Nanobody variants against a bacterial limonene-1,2-epoxide hydrolase domain protein

The site on this bacterial limonene-1,2-epoxide hydrolase domain-containing protein posed a problem of mixed chemistry. Its helices and loops set methionine, phenylalanine and proline beside lysines and amides, so a binder had to cover greasy surface without stranding polar groups.

Target sequence: MSTENEQLVTDFCNAWSRKDVDEILSYLAEDCFYHNIPMKPCVGHDQIRKFIEPFLKGAQSASFDIIHTASSSHVVMNERVDYFVMGDKNLALPVMGVFEIQDGKIAAWRDYFDMATFNQQMA

Starting nanobody: QLQLVESGGGLVQAGGSLRLSCTASGFPNYMGWFRQGPGKEREFVASIFLGNGVTYYADSVKGRFTISRDNAKNTLYLQMNSLKSEDTAVYYCAATDGASGRLTEVYDYWGKGTRVTVSS

Here is the predicted structure of the unmutated complex.
Amino acid sequence: MSTENEQLVTDFCNAWSRKDVDEILSYLAEDCFYHNIPMKPCVGHDQIRKFIEPFLKGAQSASFDIIHTASSSHVVMNERVDYFVMGDKNLALPVMGVFEIQDGKIAAWRDYFDMATFNQQMA
Amino acid sequence: QLQLVESGGGLVQAGGSLRLSCTASGFPNYMGWFRQGPGKEREFVASIFLGNGVTYYADSVKGRFTISRDNAKNTLYLQMNSLKSEDTAVYYCAATDGASGRLTEVYDYWGKGTRVTVSS
């Protein structure tokens, strides 16, 4: 149960290195609540695609490097660093992610990170 | 649906100043100013992250232009000082709920533009 959910989230994070938006969305429930906490949330595949697709198109490479994973009940949490190479910018963003799993899909995804760090690396 | 209305464009001599305004309905992640000169593609000028007020500028305008937001009036400003002939363009206010404030392609909401002409 928790091991299965942990693997789902690990597979989801690893999919980002392939930069295939349809594959990434396939892990998410149709009405998934995606919230980068410093920003406005996105709800559902249409809003999530509009948020992630331009960012991934601007990236030469992407990687969600998981450091630790823990889970309880239907919730998975990971500590990771999100790497993106974006032209002459290099993002290496420490993130704490929270994932709520329902019916074998990620139904909610919240990422906690320091917005000032993101702003500085993308300046 | 976020609506953007610019004002403040006009004719100004080189070395002069103008302040552009943009009224906006809503609270996006980023608001910004872009410009399009004759025969050129639209280019980034400045943006601000509304959550914490951090600003970004194109290198060509740093030190001369200042972006700001009056949250009480839901108004974005671009103060343009030390204007040069190469600043002549149609200036567009824009907004995005995307992850980055610098990329033209992430902006979903655009004003109609306001023309700035800098005479030498």
């Amino acid at each position: 149960m928790s091991t299965e959910n942990e693997q789902l989230v690990t597979d989801f994070c690893n999919a980002w290195s392939r930069k295939d938006v349809d594959e990434i969305l396939s892990y998410l429930a149709e009405d998934c609540f995606y919230h980068n906490i410093p920003m406005k949330p996105c709800v559902g595949h249409d809003q999530i695609r509009k948020f992630i697709e331009p960012f991934l198109k601007g990236a030469q490479s992407a990687s969600f490097d998981i450091i630790h994973t823990a889970s309880s009940s239907h919730v998975v949490m990971n500590e990771r660093v999100d790497y993106f190479v974006m032209g002459d910018k290099n993002l290496a963003l420490p993130v704490m992610g929270v994932f709520e799993i329902q019916d074998g899909k990620i139904a909610a995804w919240r990422d906690y990170f320091d917005m000032a760090t993101f702003n500085q690396q993308m300046a | 649906q976020l609506q953007l209305v610019e004002s403040g464009g006009g004719l100004v001599q080189a070395g002069g100043s103008l302040r552009l305004s943009c009224t906006a309905s809503g609270f996006p992640n980023y608001m910004g100013w872009f410009r399009q000169g004759p025969g050129k593609e639209r280019e980034f000028v400045a943006s601000i992250f509304l959550g914490n007020g951090v600003t970004y500028y194109a290198d060509s305008v740093k030190g001369r232009f200042t972006i700001s937001r009056d949250n009480a009036k839901n108004t974005l400003y671009l103060q343009m000082n030390s204007l040069k002939s190469e600043d002549t363009a149609v200036y567009y206010c824009a907004a995005t709920d995307g992850a980055s404030g610098r990329l033209t392609e992430v902006y979903d909401y655009w004003g109609k533009g306001t023309r700035v002409t800098v005479s030498s």

All structures and changes in binding described here were computed, and none was confirmed by experiment. Numbering runs sequentially along each chain, without an antibody scheme. Every replacement was made in the nanobody, on the best design so far, called the parent sequence.

The first variant combined Phe27 to Asn, Phe49 to Met and Tyr56 to Phe. Phe27 had grazed target Lys40, Phe49 had rested on target Met39 and Met115, and Tyr56 had touched target Ala123 and hydrogen-bonded to the side chain and backbone of Asn119. The variant was predicted to be a far weaker binder than its parent. It had no reliable placement, and loss of the tyrosine hydroxyl was one plausible cause.

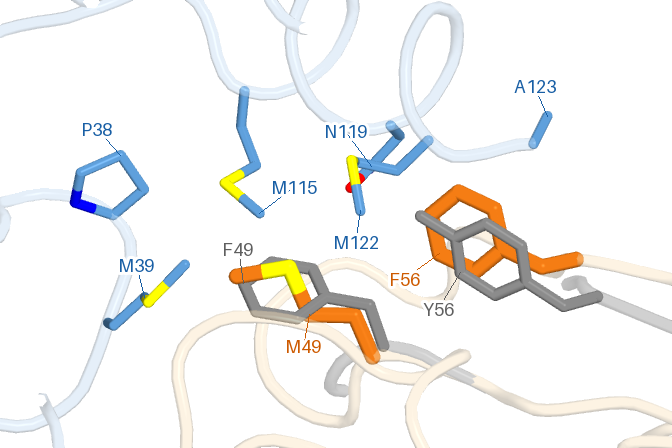
Tyr56 to Phe and Phe49 to Met, with old side chains gray, new ones orange and target residues, including Met39, Met115 and Asn119, blue. Here and below, any dashes link polar atoms that lie close in one sampled model; the text goes by what most predictions agree on, which may be fewer bonds.

Tyr30 to Phe came with Phe49 to Tyr. Tyr30 had brushed target Met115, Phe118 and Asn119, while Phe49 had lain against the two methionines. Predicted binding deteriorated sharply. No dependable complex emerged; a hydroxyl may have been unwelcome among the methionines, or missed at position 30.

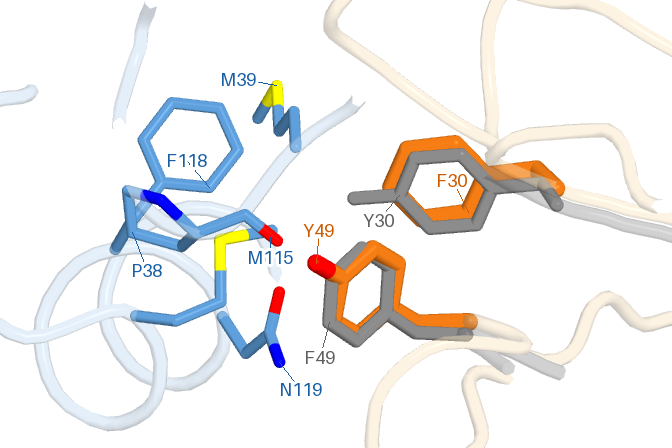
Phe49 to Tyr and Tyr30 to Phe, with target Met39, Met115 and Phe118.

Phe27 to Leu, Asn52 to Trp and Asp97 to Ile were made together. Phe27 had skimmed target Lys40, Asp97 had formed a salt bridge with it, and Asn52 had hydrogen-bonded to target Asn119. The set seemed to hurt modelled binding badly. The pose was uncertain, but isoleucine could not have kept the charge pair.

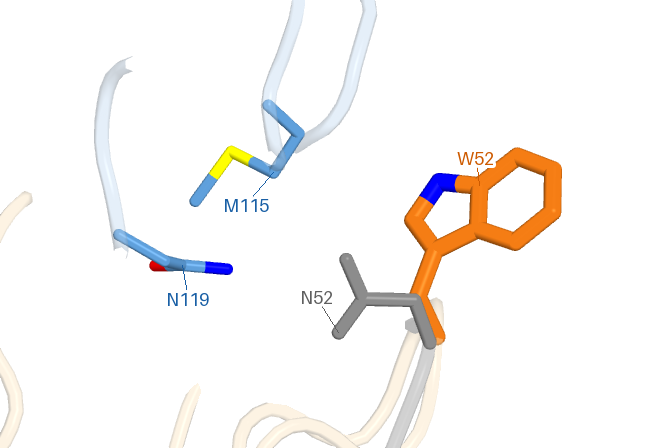
Asn52 to Trp, with target Met115 and Asn119.

Another variant carried Asn29 to Gln, Gly98 to Thr and Val106 to Ile. Asn29 had touched target Met39 and hydrogen-bonded to the Lys40 backbone, Gly98 had grazed target Met39 and Phe51, and Val106 had leaned on target Pro54. It was computed to be much the weaker binder. With no trustworthy pose, crowding by three larger residues remained a guess.

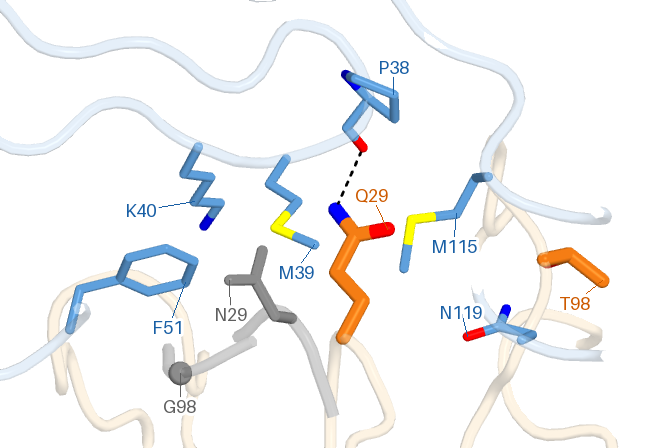
Asn29 to Gln and Gly98 to Thr, with target Met39, Lys40 and Phe51.

Ala99 to Thr was paired with Arg102 to Thr. Ala99 had nestled against the target's helical Phe51 and Phe55, and Arg102 had just reached target Met122 and Ala123. Expected binding fell steeply. The nanobody could not be placed reliably, perhaps because a branched, polar side chain suited the aromatic rings less than a methyl did.

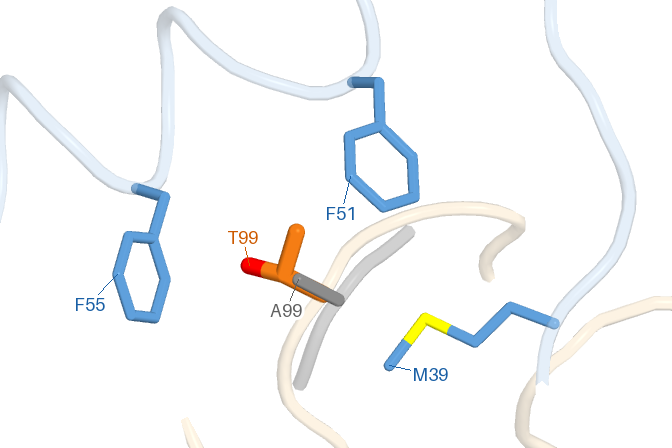
Ala99 to Thr, with target Met39, Phe51 and Phe55.

Gly98 to Asn and Val106 to Leu altered the glycine bordering target Met39 and Phe51 and the valine on target Pro54. The pair appeared to do great harm to predicted binding. No clear pose resulted, and lack of room at either position was again possible.

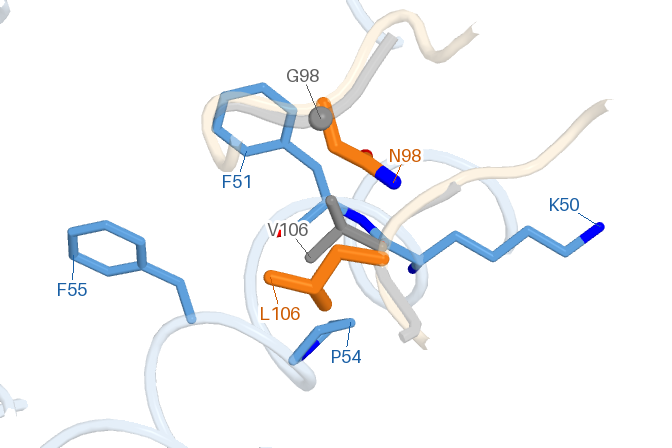
Gly98 to Asn and Val106 to Leu, overlaid on the parent's pose, with target Phe51, Pro54 and Phe55.

Tyr30 to Phe, Ala99 to Arg and Arg102 to Phe followed. Ala99 had sat against target Phe51 and Phe55, while the other two had lightly touched the target's C-terminal stretch. This variant was modelled as a far weaker binder. Its placement was unresolved, though a long, charged arginine seemed a poor match for the alanine's nonpolar seat.

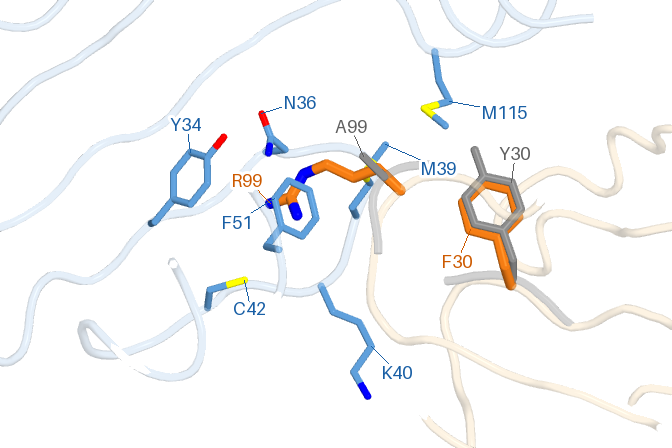
Ala99 to Arg and Tyr30 to Phe, overlaid on the parent's pose, with target Met39, Phe51 and Met115.

Tyr30 to Phe was also combined with Asp97 to Glu and Thr104 to Val. Tyr30 had skirted the target helix bearing Asn119, Asp97 had paired with target Lys40, and Thr104 had made no lasting contact. Computed binding deteriorated greatly, leaving no credible complex. Since glutamate kept the charge, side-chain length may have mattered, as may the Tyr30 hydroxyl.

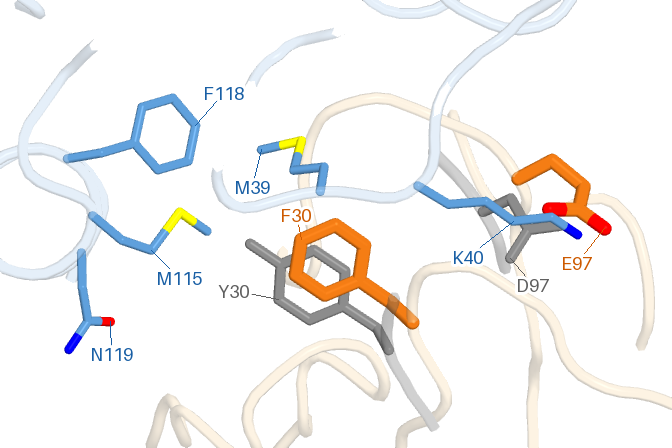
Asp97 to Glu and Tyr30 to Phe, with target Lys40, Met115 and Asn119.

Phe49 to Asn and Val106 to Ala shortened the side chain on target Met39 and Met115 and the one on target Pro54. The replacements seemed to hurt predicted binding severely. No pose was convincing; a small amide was probably a poor substitute for a ring against methionines.

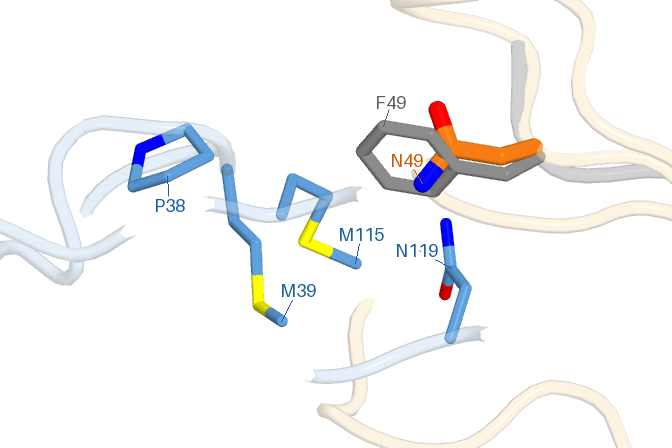
Phe49 to Asn, with target Pro38, Met39 and Met115.

Phe27 to Tyr, Asn29 to Pro and Tyr30 to Trp all fell in one loop. Asn29 had bonded to the backbone of target Lys40, with both aromatic neighbours making glancing contacts. The result was predicted to be by far the weaker binder. Its geometry was uncertain, but proline lacked the bonding amide and may have reshaped the loop.

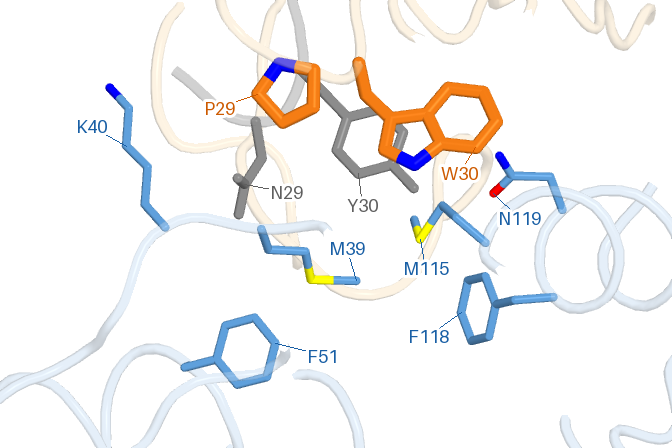
Asn29 to Pro and Tyr30 to Trp, with target Met39, Lys40 and Phe118.

Tyr56 to Leu, Asp97 to Leu and Ala99 to Ile changed the respective partners of target Asn119, Lys40 and the Phe51 and Phe55 pair. Modelled binding dropped heavily, so the starting nanobody remained the parent sequence. No reliable pose was found, plausibly because hydrocarbon side chains could supply neither hydrogen bonds nor a salt bridge.

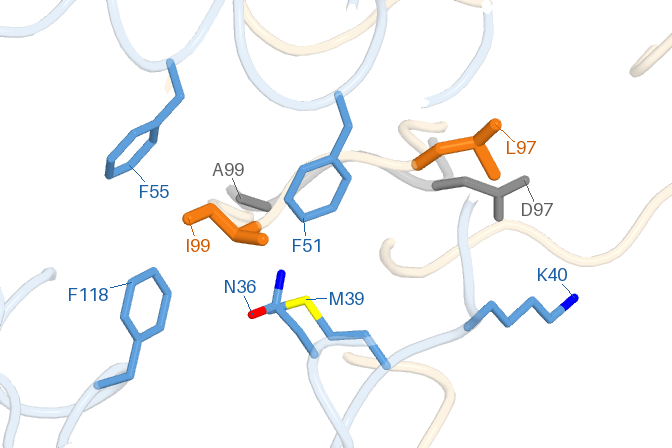
Ala99 to Ile and Asp97 to Leu, with target Lys40, Phe51 and Phe55.

Phe49 to Met was paired with Val54 to Tyr. Phe49 had covered target Met39 and Met115, and Val54 had rested on target Asn119. The pair seemed to help predicted binding, and the variant became the parent sequence. Tyr54 lay against target Asn119 and Gln120 and hydrogen-bonded to the latter, while nanobody Tyr30 gained a hydrogen bond to Asn119. Met49 retained only Met115. The tyrosine's longer, polar reach was the likelier source of the gain, although neither replacement was tested alone.

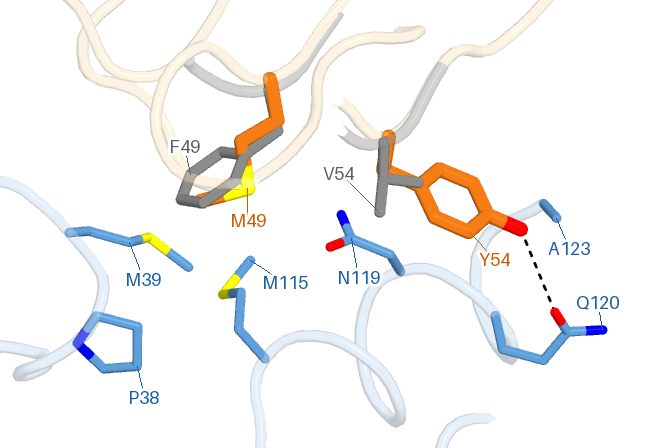
Phe49 to Met and Val54 to Tyr, with target Met115, Asn119 and Gln120.

Asn52 to Leu and Tyr56 to Ile were made on that parent. Both old residues had hydrogen-bonded to target Asn119, and Tyr56 had also touched target Ala123. This variant was computed to be a much weaker binder and was set aside. It had no dependable pose, consistent with Asn119 needing polar partners.

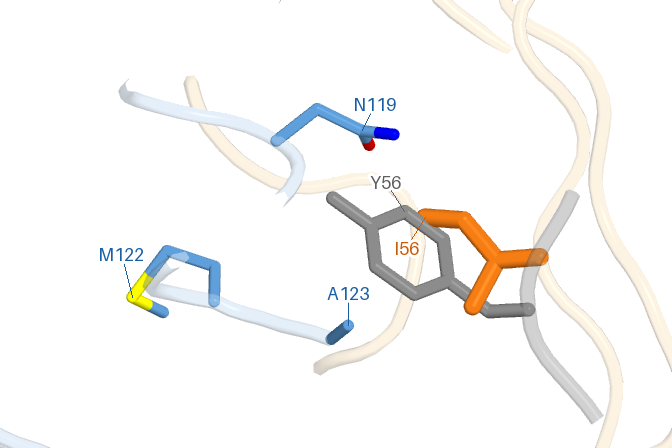
Tyr56 to Ile, with target Asn119, Met122 and Ala123.

Met49 to Phe, Val106 to Ala and Asp108 to Tyr came next. Met49 had touched target Met115, Val106 had sat on target Pro54, and Asp108 had scarcely reached target Lys50. Predicted binding improved, and all three were carried forward. Phe49 again spanned both methionines, Ala106 still met Pro54, and Tyr108 lay against Lys50. Nanobody Ser100 gained contact with target Phe55, while Tyr30 lost its hydrogen bond. Broader packing by the two rings may have explained the gain. The tolerance of alanine here also suggested that Asn49 had been the trouble when those two were paired.

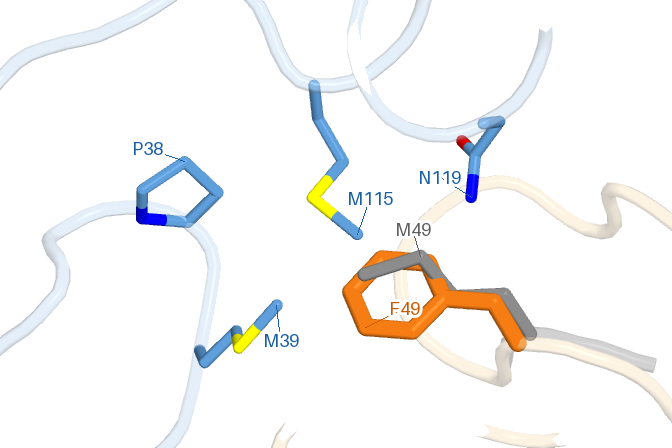
Met49 to Phe, with target Pro38, Met39 and Met115.

Leu50 to Val was combined with Arg102 to Val. Leu50 had held no steady contact, and Arg102 had sat near the like charge of target Lys89. The pair appeared to help computed binding and was kept. Neither valine engaged the target consistently, and the contact of Ser100 with target Phe55 lapsed, so new contacts did not explain the result. Relief of charge repulsion was a possible reason.

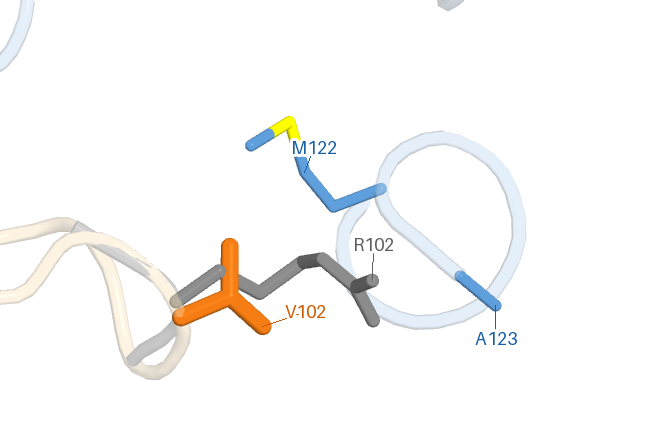
Arg102 to Val, with target Met122 and Ala123.

That variant was the best overall and was predicted to bind far better than the start, from which it differed by Val50, Tyr54, Val102, Ala106 and Tyr108.

Final nanobody: QLQLVESGGGLVQAGGSLRLSCTASGFPNYMGWFRQGPGKEREFVASIFVGNGYTYYADSVKGRFTISRDNAKNTLYLQMNSLKSEDTAVYYCAATDGASGVLTEAYYYWGKGTRVTVSS

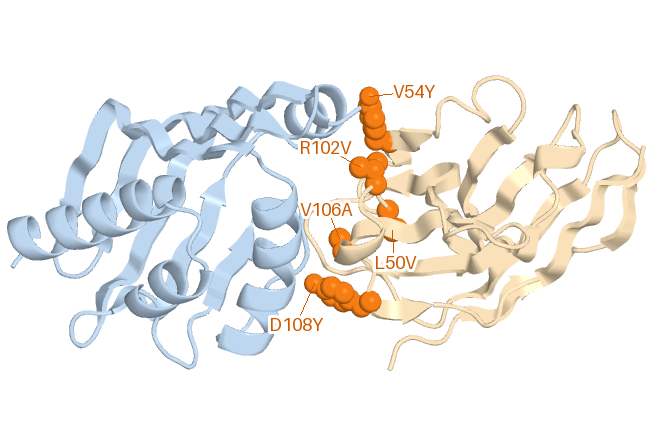
The whole final complex, with the target pale blue, the nanobody pale orange and side chains that differ from the start as orange spheres.

For this target, the predictions favored polar partners arranged around closely fitted nonpolar contacts. In the confidently modelled final interface, nanobody Asn52 and Tyr56 hydrogen-bonded to target Asn119, while nanobody Asn29 and Asp97 held target Lys40 by its backbone and its charge. Phe49 covered target Met39 and Met115, and the small Ala99 fitted against target Phe51 and Phe55. Tyr54 extended the packing over target Asn119, Gln120 and Ala123, though without its earlier hydrogen bond, and Tyr108 lay on target Lys50 and bonded to its backbone.

The favored nanobodies kept that polar network and a nonpolar residue at 49, and the best added tyrosines at 54 and 108 and shed the positive charge at 102. The predictions argued against hydrophobic replacements at 52, 56 or 97, polar groups at 49, added bulk at 98 or 99, and changes at 29 or 30. Because replacements always came in groups, each of these preferences remained an inference.